Target: 2'-5' RNA ligase family protein, from Burkholderiales (possibly one domain of it).

Target sequence: MQTLYTLAYPFLAPDDAARIEAIRQAYDPRHRTVPPHFTLVFGCSAVPNSAYTTHVRGVCRAMPPLRFVCRRAMPWFEREGLAYLFLVPDEGYGDLCRLHDALNGGVLAPHLRRDIPFVPHITIGAGPDRRAVRDWSREVNRRPLEIAGSVAALTIATAKADGVSDLVRLPLAGSDSVARLRP

Starting design, a nanobody numbered sequentially along the chain shown: QVQLQESGGGSVQAGGSLTLSCAASGYTKSIFMVGWFRQAPGKENEGVAAIVPGDGSATYADSVKGRFTISRDNAKDTVYLRMNSLKPEDTAIYYCASIDWDGLGGPSIYYWGQGTQVTVSS

Computed backbone of the complex, before any changes:
């Protein structure tokens, strides 16, 4: 069985996307591995692909698109590991948590790590040096941030040696209906 | 599960060089990053360097930039840390870790080696 992830690739204004990519190029050694994203279901290899996909599709059909805003870069430190620089939304935080909770129900519920709280975030930096990541946070935050975006679809992905491979894109509820109403 | 074995530690004089190796066995299909960490006696654990095995992108602690180089050989599932211009403050037990998915706000899974001693004398 493959290890599957559920990601949200946010829709961003071009200037915000370019700013995020410039930050990632400077601070995230993994910027070529995967685009900016929220991770909503972390690696799961315990569920067959078809059951996983049916479950995620069911959640997508029941959950509306969401909007979010990120206003600060925040350092985040694993106890014994890497340090990270995150964008954590201050608007849309609750909607992202509800989407996470819905996704990690049903067939995925037994596989959720409940010892670590979910914090929705977009990673914009990573490295081994906590002091350097604090400095990066200060540098990024010198200019005001107001990164507004939306999530209209989820992507089931798998990892490979040189990157993340997207398997299927699943629209959230009503995103297809809105598109059809606008031709 | 992934098992990691460090090697290449030892004693050198200040200004000397050592190369550490981290060989992985077992489970390797979703290794996201490999890192080197060190702990000196009476000090907290600190990260030294990390590499993305897929494209070789690397990051370093400020204290080792320009002196240490992390590299990989994906055919052998081995990551190297070449340490030049060693200083007494580099004395520590060095651990490699394989990191399965980055776990940002969720579970990073770290597979740790047992460590190899590096001693740098004046």
């Amino acid at each position: 069985m493959q290890t599957l992830y559920t990601l949200a690739y946010p829709f961003l204004a071009p200037d915000d996307a370019a700013r995020i990519e410039a930050i990632r190029q400077a601070y995230d050694p993994r910027h070529r591995t995967v685009p900016p994203h929220f991770t909503l279901v972390f690696g799961c290899s315990a569920v067959p692909n078809s059951a996983y996909t049916t479950h995620v599709r069911g959640v997508c059909r029941a959950m509306p698109p969401l909007r979010f805003v990120c206003r600060r870069a925040m350092p985040w430190f694993e106890r014994e590991g890497l340090a990270y620089l995150f964008l954590v939304p201050d608007e849309g935080y609750g909607d992202l948590c509800r989407l996470h909770d819905a996704l990690n129900g049903g067939v995925l519920a037994p596989h959720l790590r409940r010892d670590i709280p979910f914090v929705p975030h977009i990673t914009i930096g990573a490295g081994p040096d906590r002091r350097a990541v604090r400095d990066w946070s200060r540098e990024v935050n010198r200019r005001p941030l107001e990164i507004a975006g939306s999530v209209a679809a989820l992507t089931i992905a798998t990892a490979k040696a040189d990157g993340v491979s997207d398997l299927v894109r699943l629209p959230l509820a009503g995103s297809d209906s809105v598109a059809r109403l606008r031709p | 599960q992934v098992q990691l074995q460090e090697s290449g530690g030892g004693s050198v004089q200040a200004g000397g060089s050592l190369t550490l190796s981290c060989a992985a066995s077992g489970y390797t299909k979703s290794i996201f990053m490999v890192g080197w960490f060190r702990q000196a006696p009476g000090k907290e654990n600190e990260g030294v360097a990390a590499i993305v095995p897929g494209d070789g992108s690397a990051t370093y602690a400020d204290s080792v930039k320009g002196r240490f180089t992390i590299s990989r050989d994906n055919a052998k599932d081995t990551v190297y840390l070449r340490m030049n211009s060693l200083k007494p403050e580099d004395t520590a037990i060095y651990y490699c870790a394989s990191i399965d998915w980055d776990g940002l706000g969720g579970p990073s899974i770290y597979y740790w080696g047992q460590g190899t001693q590096v001693t740098v004398s004046s």

Nothing here was measured in an experiment: the structures and the effects on binding are all computational predictions.

### Design 1: Asp55 and Gly105

**Problem.** The starting design is the first template. Two mutations are made together: alanine in place of Asp55 and serine in place of Gly105. In the template, the binder's Asp55 (CDR2) forms a salt bridge with the target's Arg32. Its Gly105 (CDR3) lightly contacts the target's Phe42, Phe86, Ile116, Pro117 and His121. What is the combined effect?

**Solution.** The pair is computed to be strongly unfavorable, so the template stays as it is. No reliable bound structure is predicted, so there are no new contacts to compare. Alanine has no charge to offer Arg32, which probably contributes, but the two mutations cannot be separated here.

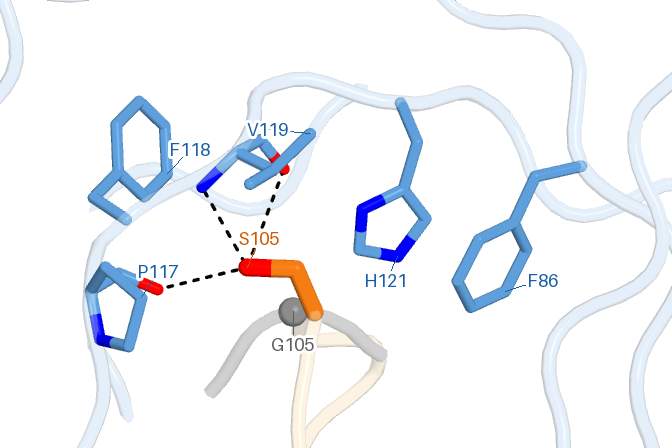
Serine in place of the binder's Gly105, with the target's Phe86, Pro117, Phe118, Val119 and His121; the old side chain is gray, the new one orange and the target's residues blue. Throughout, dashed lines are the polar contacts of just the one model drawn; only those that persist from model to model count as bonds in the text.

### Design 2: Leu104

**Problem.** Glutamine is tried in place of Leu104, in the binder's CDR3. The leucine makes only light contact with the target's Phe42, Val119 and His121. Does a polar side chain of similar length serve better?

**Solution.** The mutation is computed to be unfavorable, and Leu104 is kept. Yet Gln104 is modelled against the target's Phe42 and Ile116, and the binder's Asp102 also gains contact with Phe42. The contacts have grown, so they do not explain the result.

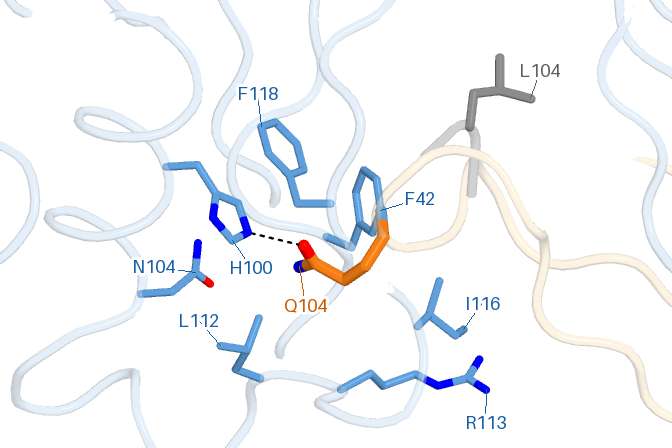
Glutamine in place of the binder's Leu104, the old binder laid onto the new pose, near the target's Phe42, Arg113, Ile116 and Phe118.

### Design 3: Phe32

**Problem.** Phe32 lies in the binder's CDR1 and packs against the target's Arg30. The mutation is tyrosine in place of Phe32, which keeps the aromatic ring and adds a hydroxyl. What does the hydroxyl change?

**Solution.** This one is computed to be favorable, and Tyr32 enters the template. The packing on Arg30 is gone, however, and Tyr32 only grazes the target's Ala161. Direct contacts therefore do not account for the gain; a more polar ring may simply be better suited to a loosely packed position.

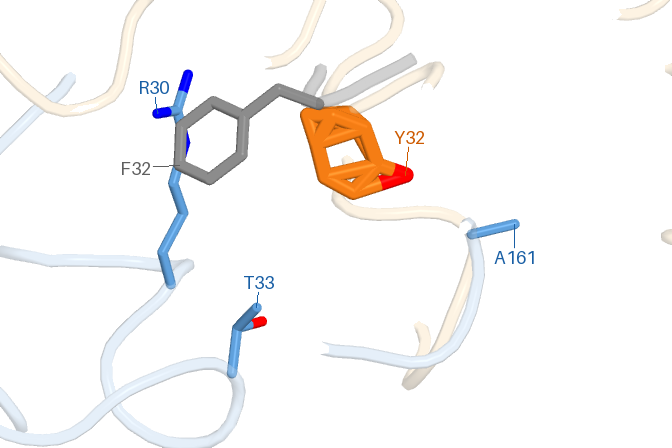
Tyrosine in place of the binder's Phe32, with the target's Arg30, Thr33 and Ala161.

### Design 4: Gly105

**Problem.** The binder's Gly105 has no side chain, but in the current template its backbone hydrogen-bonds to the target's His121. Phenylalanine is now placed at this position. Is a large aromatic group useful here?

**Solution.** It is computed to be neutral, about level with the template, which does not change. Phe105 packs on the target's Tyr5, Leu7, Thr39 and Val164, and its backbone bonds to Thr39 instead of His121. The binder's Leu104 also moves against the target's Arg30. The new nonpolar contact is perhaps offset by the cost of fitting a bulky group into the loop.

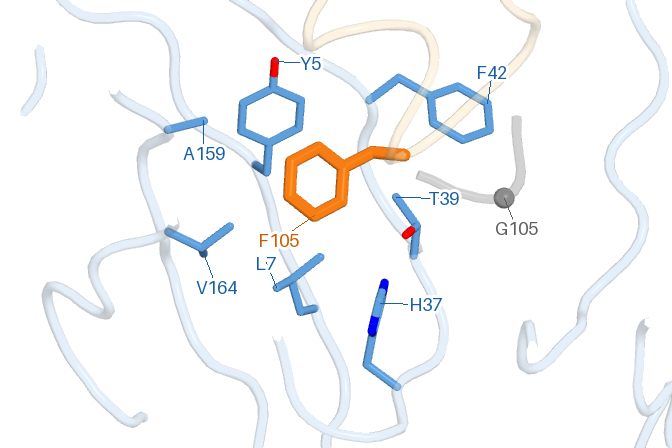
Phenylalanine in place of the binder's Gly105, the old binder laid onto the new pose, with the target's Tyr5, Leu7, Thr39 and Val164.

### Design 5: Ala58 and Ser108

**Problem.** Two mutations come together: valine in place of Ala58 (CDR2) and arginine in place of Ser108 (CDR3). Ala58 has no lasting contact with the target. Ser108 hydrogen-bonds to the target's Glu78 and Tyr84, and its backbone also bonds to Glu78. Can arginine's positive charge improve on serine beside an acidic residue?

**Solution.** Together they are computed to be unfavorable, and neither is carried forward. Val58 still finds no steady contact. Arg108 packs on Glu78 and Tyr84, but the hydrogen bonds made by serine are absent, even though the binder's Tyr32 gains a backbone bond to the target's Arg30. The small hydroxyl probably suits this spot better than a long charged chain, though the valine was never tested alone.

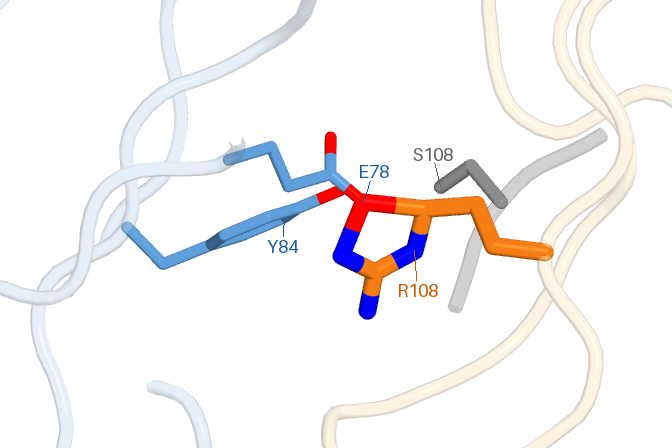
Arginine in place of the binder's Ser108, with the target's Glu78 and Tyr84.

### Design 6: Leu104 and Pro107

**Problem.** Glutamine in place of Leu104 returns, now joined by arginine in place of Pro107; both lie in CDR3. In the current template, the binder's Leu104 packs on the target's Tyr5 and its backbone bonds to Thr39, while Pro107 packs on the target's Ile116. Does the company of a second mutation matter?

**Solution.** The pair is computed to be favorable, and Gln104 and Arg107 join Tyr32 in the template. Gln104 now merely brushes the target's Phe42, Arg107 keeps the contact with Ile116, and Tyr32 gains a backbone bond to Arg30. Since glutamine alone was unfavorable in an earlier template, the arginine may be what helps, but it was not tested by itself.

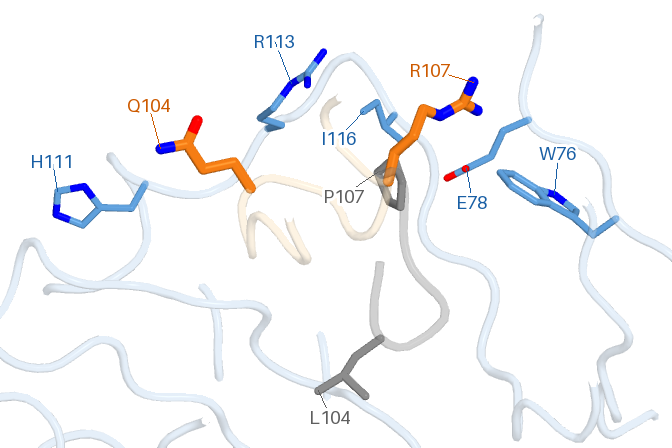
Glutamine in place of the binder's Leu104 and arginine in place of Pro107, the old binder laid onto the new pose, with the target's Trp76, Glu78, Arg113 and Ile116.

### Design 7: Pro53

**Problem.** Pro53, in the binder's CDR2, makes slight contact with the target's Ala161. Glutamate is put in place of Pro53. How much can a change matter at a residue that contacts so little?

**Solution.** A great deal, according to the prediction: the mutation is computed to be strongly unfavorable, and Pro53 stays. Glu53 touches Ala161 as slightly as proline did. The visible losses are next door, where the binder's Tyr32 gives up its backbone bond to the target's Arg30 and its packing on Tyr84. A charged side chain may be a poor replacement for a compact nonpolar one here, but the contacts at position 53 do not show why.

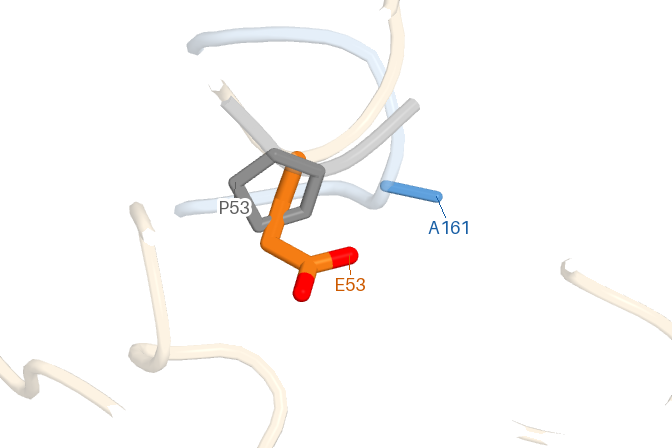
Glutamate in place of the binder's Pro53, with the target's Ala161.

### Design 8: Gly106

**Problem.** Gly106 is a CDR3 residue with no steady contact to the target. With leucine in place of Gly106, a nonpolar side chain can reach out. Is added contact worth having here?

**Solution.** The mutation is computed to be neutral, and the template is unchanged. Leu106 packs on the target's Trp76, Ile116, Val119 and His121, a sizeable gain on paper. Accommodating the larger side chain may cost about as much as the contact returns.

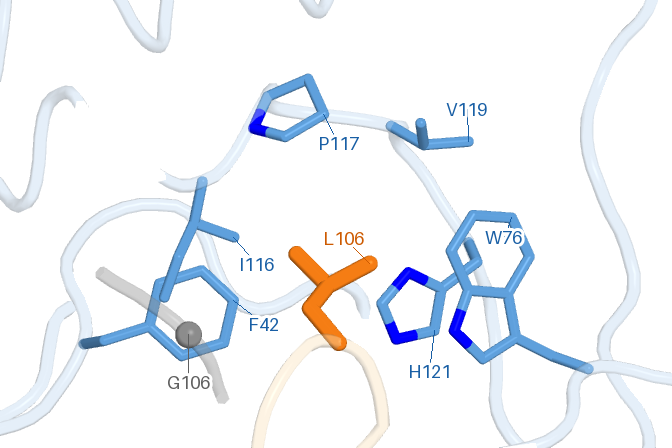
Leucine in place of the binder's Gly106, the old binder laid onto the new pose, with the target's Trp76, Ile116, Val119 and His121.

### Design 9: Gly54

**Problem.** The binder's Gly54, in CDR2, lightly touches the target's Ala161 and Asp162. The mutation is leucine in place of Gly54. Does a nonpolar side chain find a partner?

**Solution.** Leu54 is computed to be neutral and is not adopted. It packs on Asp162, an acidic residue with little to offer a nonpolar chain. Nearby, the binder's Ile31 gains packing on the target's Thr33, Ala159 and Val164, while Tyr32 loses its contacts with Arg30 and Tyr84. These gains and losses may roughly cancel.

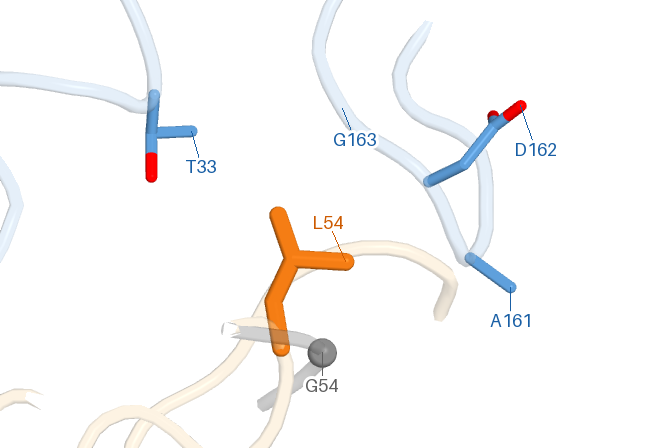
Leucine in place of the binder's Gly54, with the target's Thr33, Ala161, Asp162 and Gly163.

### Design 10: Gln104

**Problem.** Position 104 is revisited, with serine in place of Gln104. The template's glutamine only skims the target's Phe42. What happens when the side chain is shorter but still polar?

**Solution.** Serine is computed to be favorable and replaces glutamine in the template, beside Tyr32 and Arg107. Ser104 hydrogen-bonds to the target's His121 and packs on it, and its backbone bonds to Thr123. The binder's Ile31 gains contact with the target's Thr33, Ala159 and Gly163, while Tyr32 loses its contacts with Arg30 and Tyr84. A small polar group probably suits the neighborhood of His121.

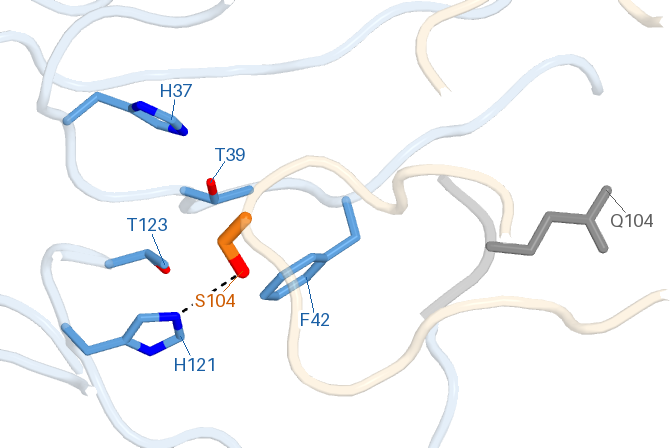
Serine in place of the binder's Gln104, the old binder laid onto the new pose, with the target's Phe42, His121 and Thr123.

### Design 11: Ile99 and Tyr110

**Problem.** Two CDR3 mutations are combined: threonine in place of Ile99 and arginine in place of Tyr110. The binder's Ile99 packs on the target's Leu82. Its Tyr110 hydrogen-bonds to Glu78 and to the backbone of Leu82, and packs on Glu78 and Gly81. Can these replacements hold the same ground?

**Solution.** The combination is computed to be strongly unfavorable; the template keeps both original residues. Neither Thr99 nor Arg110 has a steady contact, and the binder's Ile31 loses its packing as well. Threonine is less greasy than isoleucine, and arginine lacks tyrosine's aromatic ring, so either change could contribute.

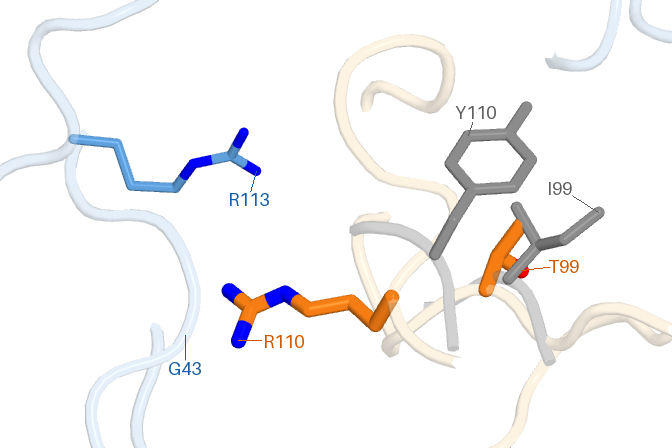
Threonine in place of the binder's Ile99 and arginine in place of Tyr110, the old binder laid onto the new pose, with the target's Gly43 and Arg113.

### Design 12: Ser104 and Gly105

**Problem.** Tyrosine in place of Ser104 is paired with arginine in place of Gly105. The binder's Ser104 bonds to the target's His121 and, through its backbone, to Thr123. Gly105 lightly touches Glu78, Tyr84, Phe86 and His121. Do two large side chains gain more than they displace?

**Solution.** They are computed to be strongly unfavorable, and Ser104 and Gly105 remain. New contacts are plentiful: Tyr104 packs on the target's Phe42 and Arg113, while Arg105 packs on Ile116, Pro117 and Phe118 and bonds to the backbone of the first two. But serine's bonds and Ile31's packing disappear. Bulk at these neighboring positions probably forces the loop to shift, with the blame undivided.

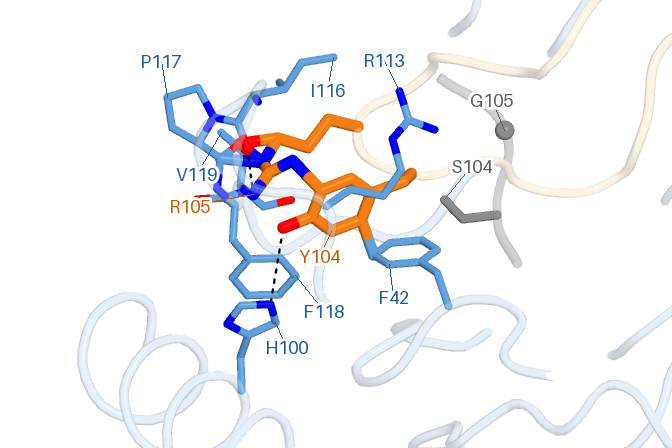
Tyrosine in place of the binder's Ser104 and arginine in place of Gly105, the old binder laid onto the new pose, with the target's Phe42, Arg113, Ile116, Pro117 and Phe118.

### Design 13: Ile109

**Problem.** The binder's Ile109, in CDR3, has no steady contact with the target. Tyrosine in place of Ile109 offers a larger, aromatic side chain. Does it help to fill this position?

**Solution.** The mutation is computed to be unfavorable, so Ile109 is retained. Tyr109 packs on the target's Arg113, but the backbone bond between the binder's Asp102 and the target's Gly43 is lost. The larger side chain may disturb the loop more than its one contact repays.

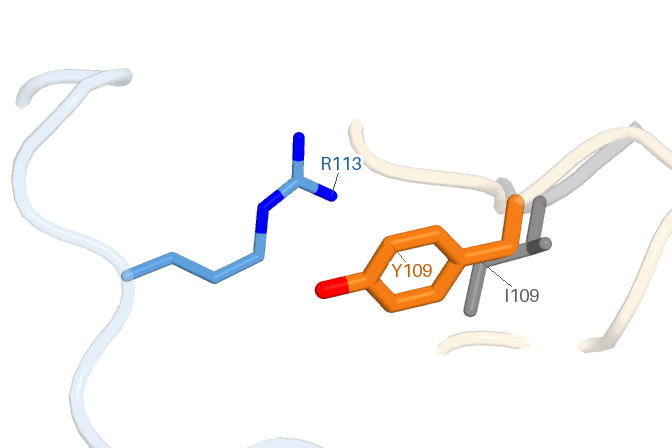
Tyrosine in place of the binder's Ile109, with the target's Arg113.

### Design 14: Tyr110

**Problem.** Here Tyr110 is changed alone, to tryptophan. The template's tyrosine bonds to the target's Glu78 and to the backbone of Leu82, and packs on Glu78 and Gly81. Is an aromatic ring enough?

**Solution.** Tryptophan in place of Tyr110 is computed to be strongly unfavorable, and the tyrosine stays. Trp110 packs on Gly81 and Leu82 but makes neither hydrogen bond. The binder's Trp112 gains a bond to the target's Glu80, while Ile31 loses its packing. Tyrosine's hydroxyl, which tryptophan lacks, is probably important here.

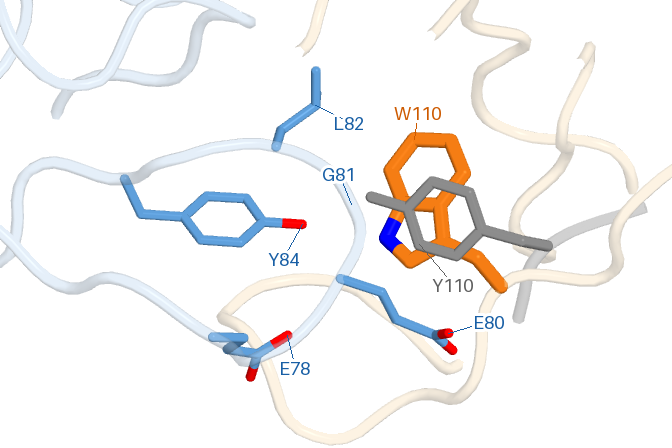
Tryptophan in place of the binder's Tyr110, with the target's Glu78, Glu80, Gly81, Leu82 and Tyr84.

### Design 15: Ile31

**Problem.** Ile31, in the binder's CDR1, packs on the target's Thr33, Ala159 and Gly163. The mutation is tyrosine in place of Ile31. Does the larger ring fit among these small residues?

**Solution.** It is computed to be unfavorable, leaving the template unchanged. Tyr31 only grazes the target's Lys160 and Ala161. Bonds elsewhere also vanish, including the one from the binder's Asn45 to the backbone of Glu80. The ring is probably too large for the place isoleucine occupies.

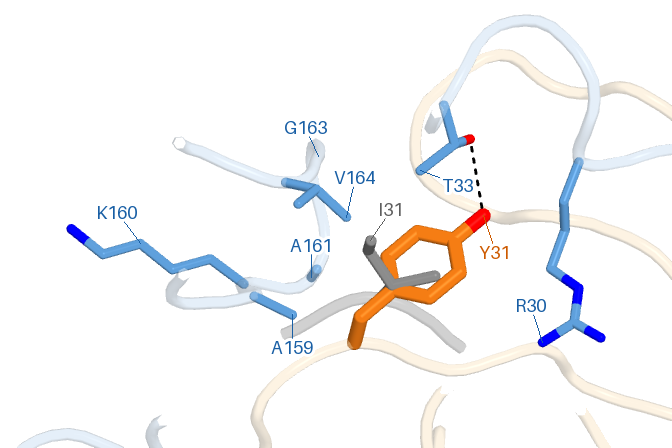
Tyrosine in place of the binder's Ile31, with the target's Thr33, Ala159, Lys160, Ala161 and Gly163.

### The best design

The best design is the last template, with Tyr32, Ser104 and Arg107 in place of the starting Phe32, Leu104 and Pro107. Overall, it is computed to be strongly favorable relative to the start.

Final design: QVQLQESGGGSVQAGGSLTLSCAASGYTKSIYMVGWFRQAPGKENEGVAAIVPGDGSATYADSVKGRFTISRDNAKDTVYLRMNSLKPEDTAIYYCASIDWDGSGGRSIYYWGQGTQVTVSS

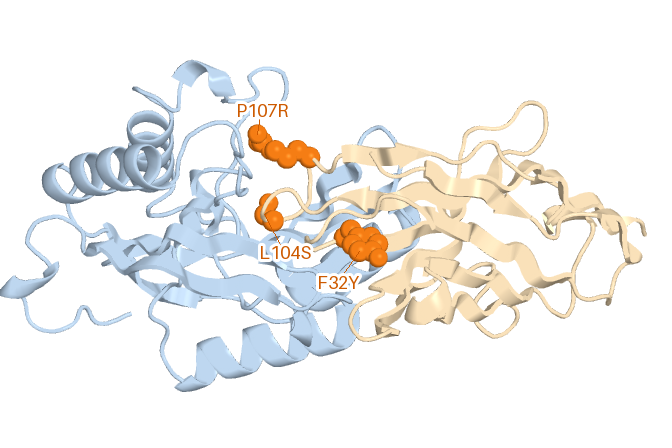
The whole final complex, target pale blue and binder pale orange, with the side chains that differ from the start as orange spheres.

### What this target wants from a binder

The predictions favor a binder that keeps tyrosine at 110, where it meets the target's Glu78, Gly81 and Leu82; tryptophan alone is heavily penalized there. Beside it, they favor a small hydroxyl at 108 and a nonpolar residue at 99, though the alternatives at both were tested only in pairs.

In CDR3, position 104 favors small, polar serine near His121, and arginine at 107 is promising but never isolated. Glycines 105 and 106 gain nothing from large nonpolar side chains, however many contacts these add. In CDR1, isoleucine suits 31 and tyrosine suits 32. In CDR2, proline at 53 is worth keeping, and an acidic residue at 55 is a sensible partner for Arg32, again with the doubt of a paired test.

What the predictions advise against is bulk for its own sake: several larger side chains gain contacts, yet none of those designs improves on its template.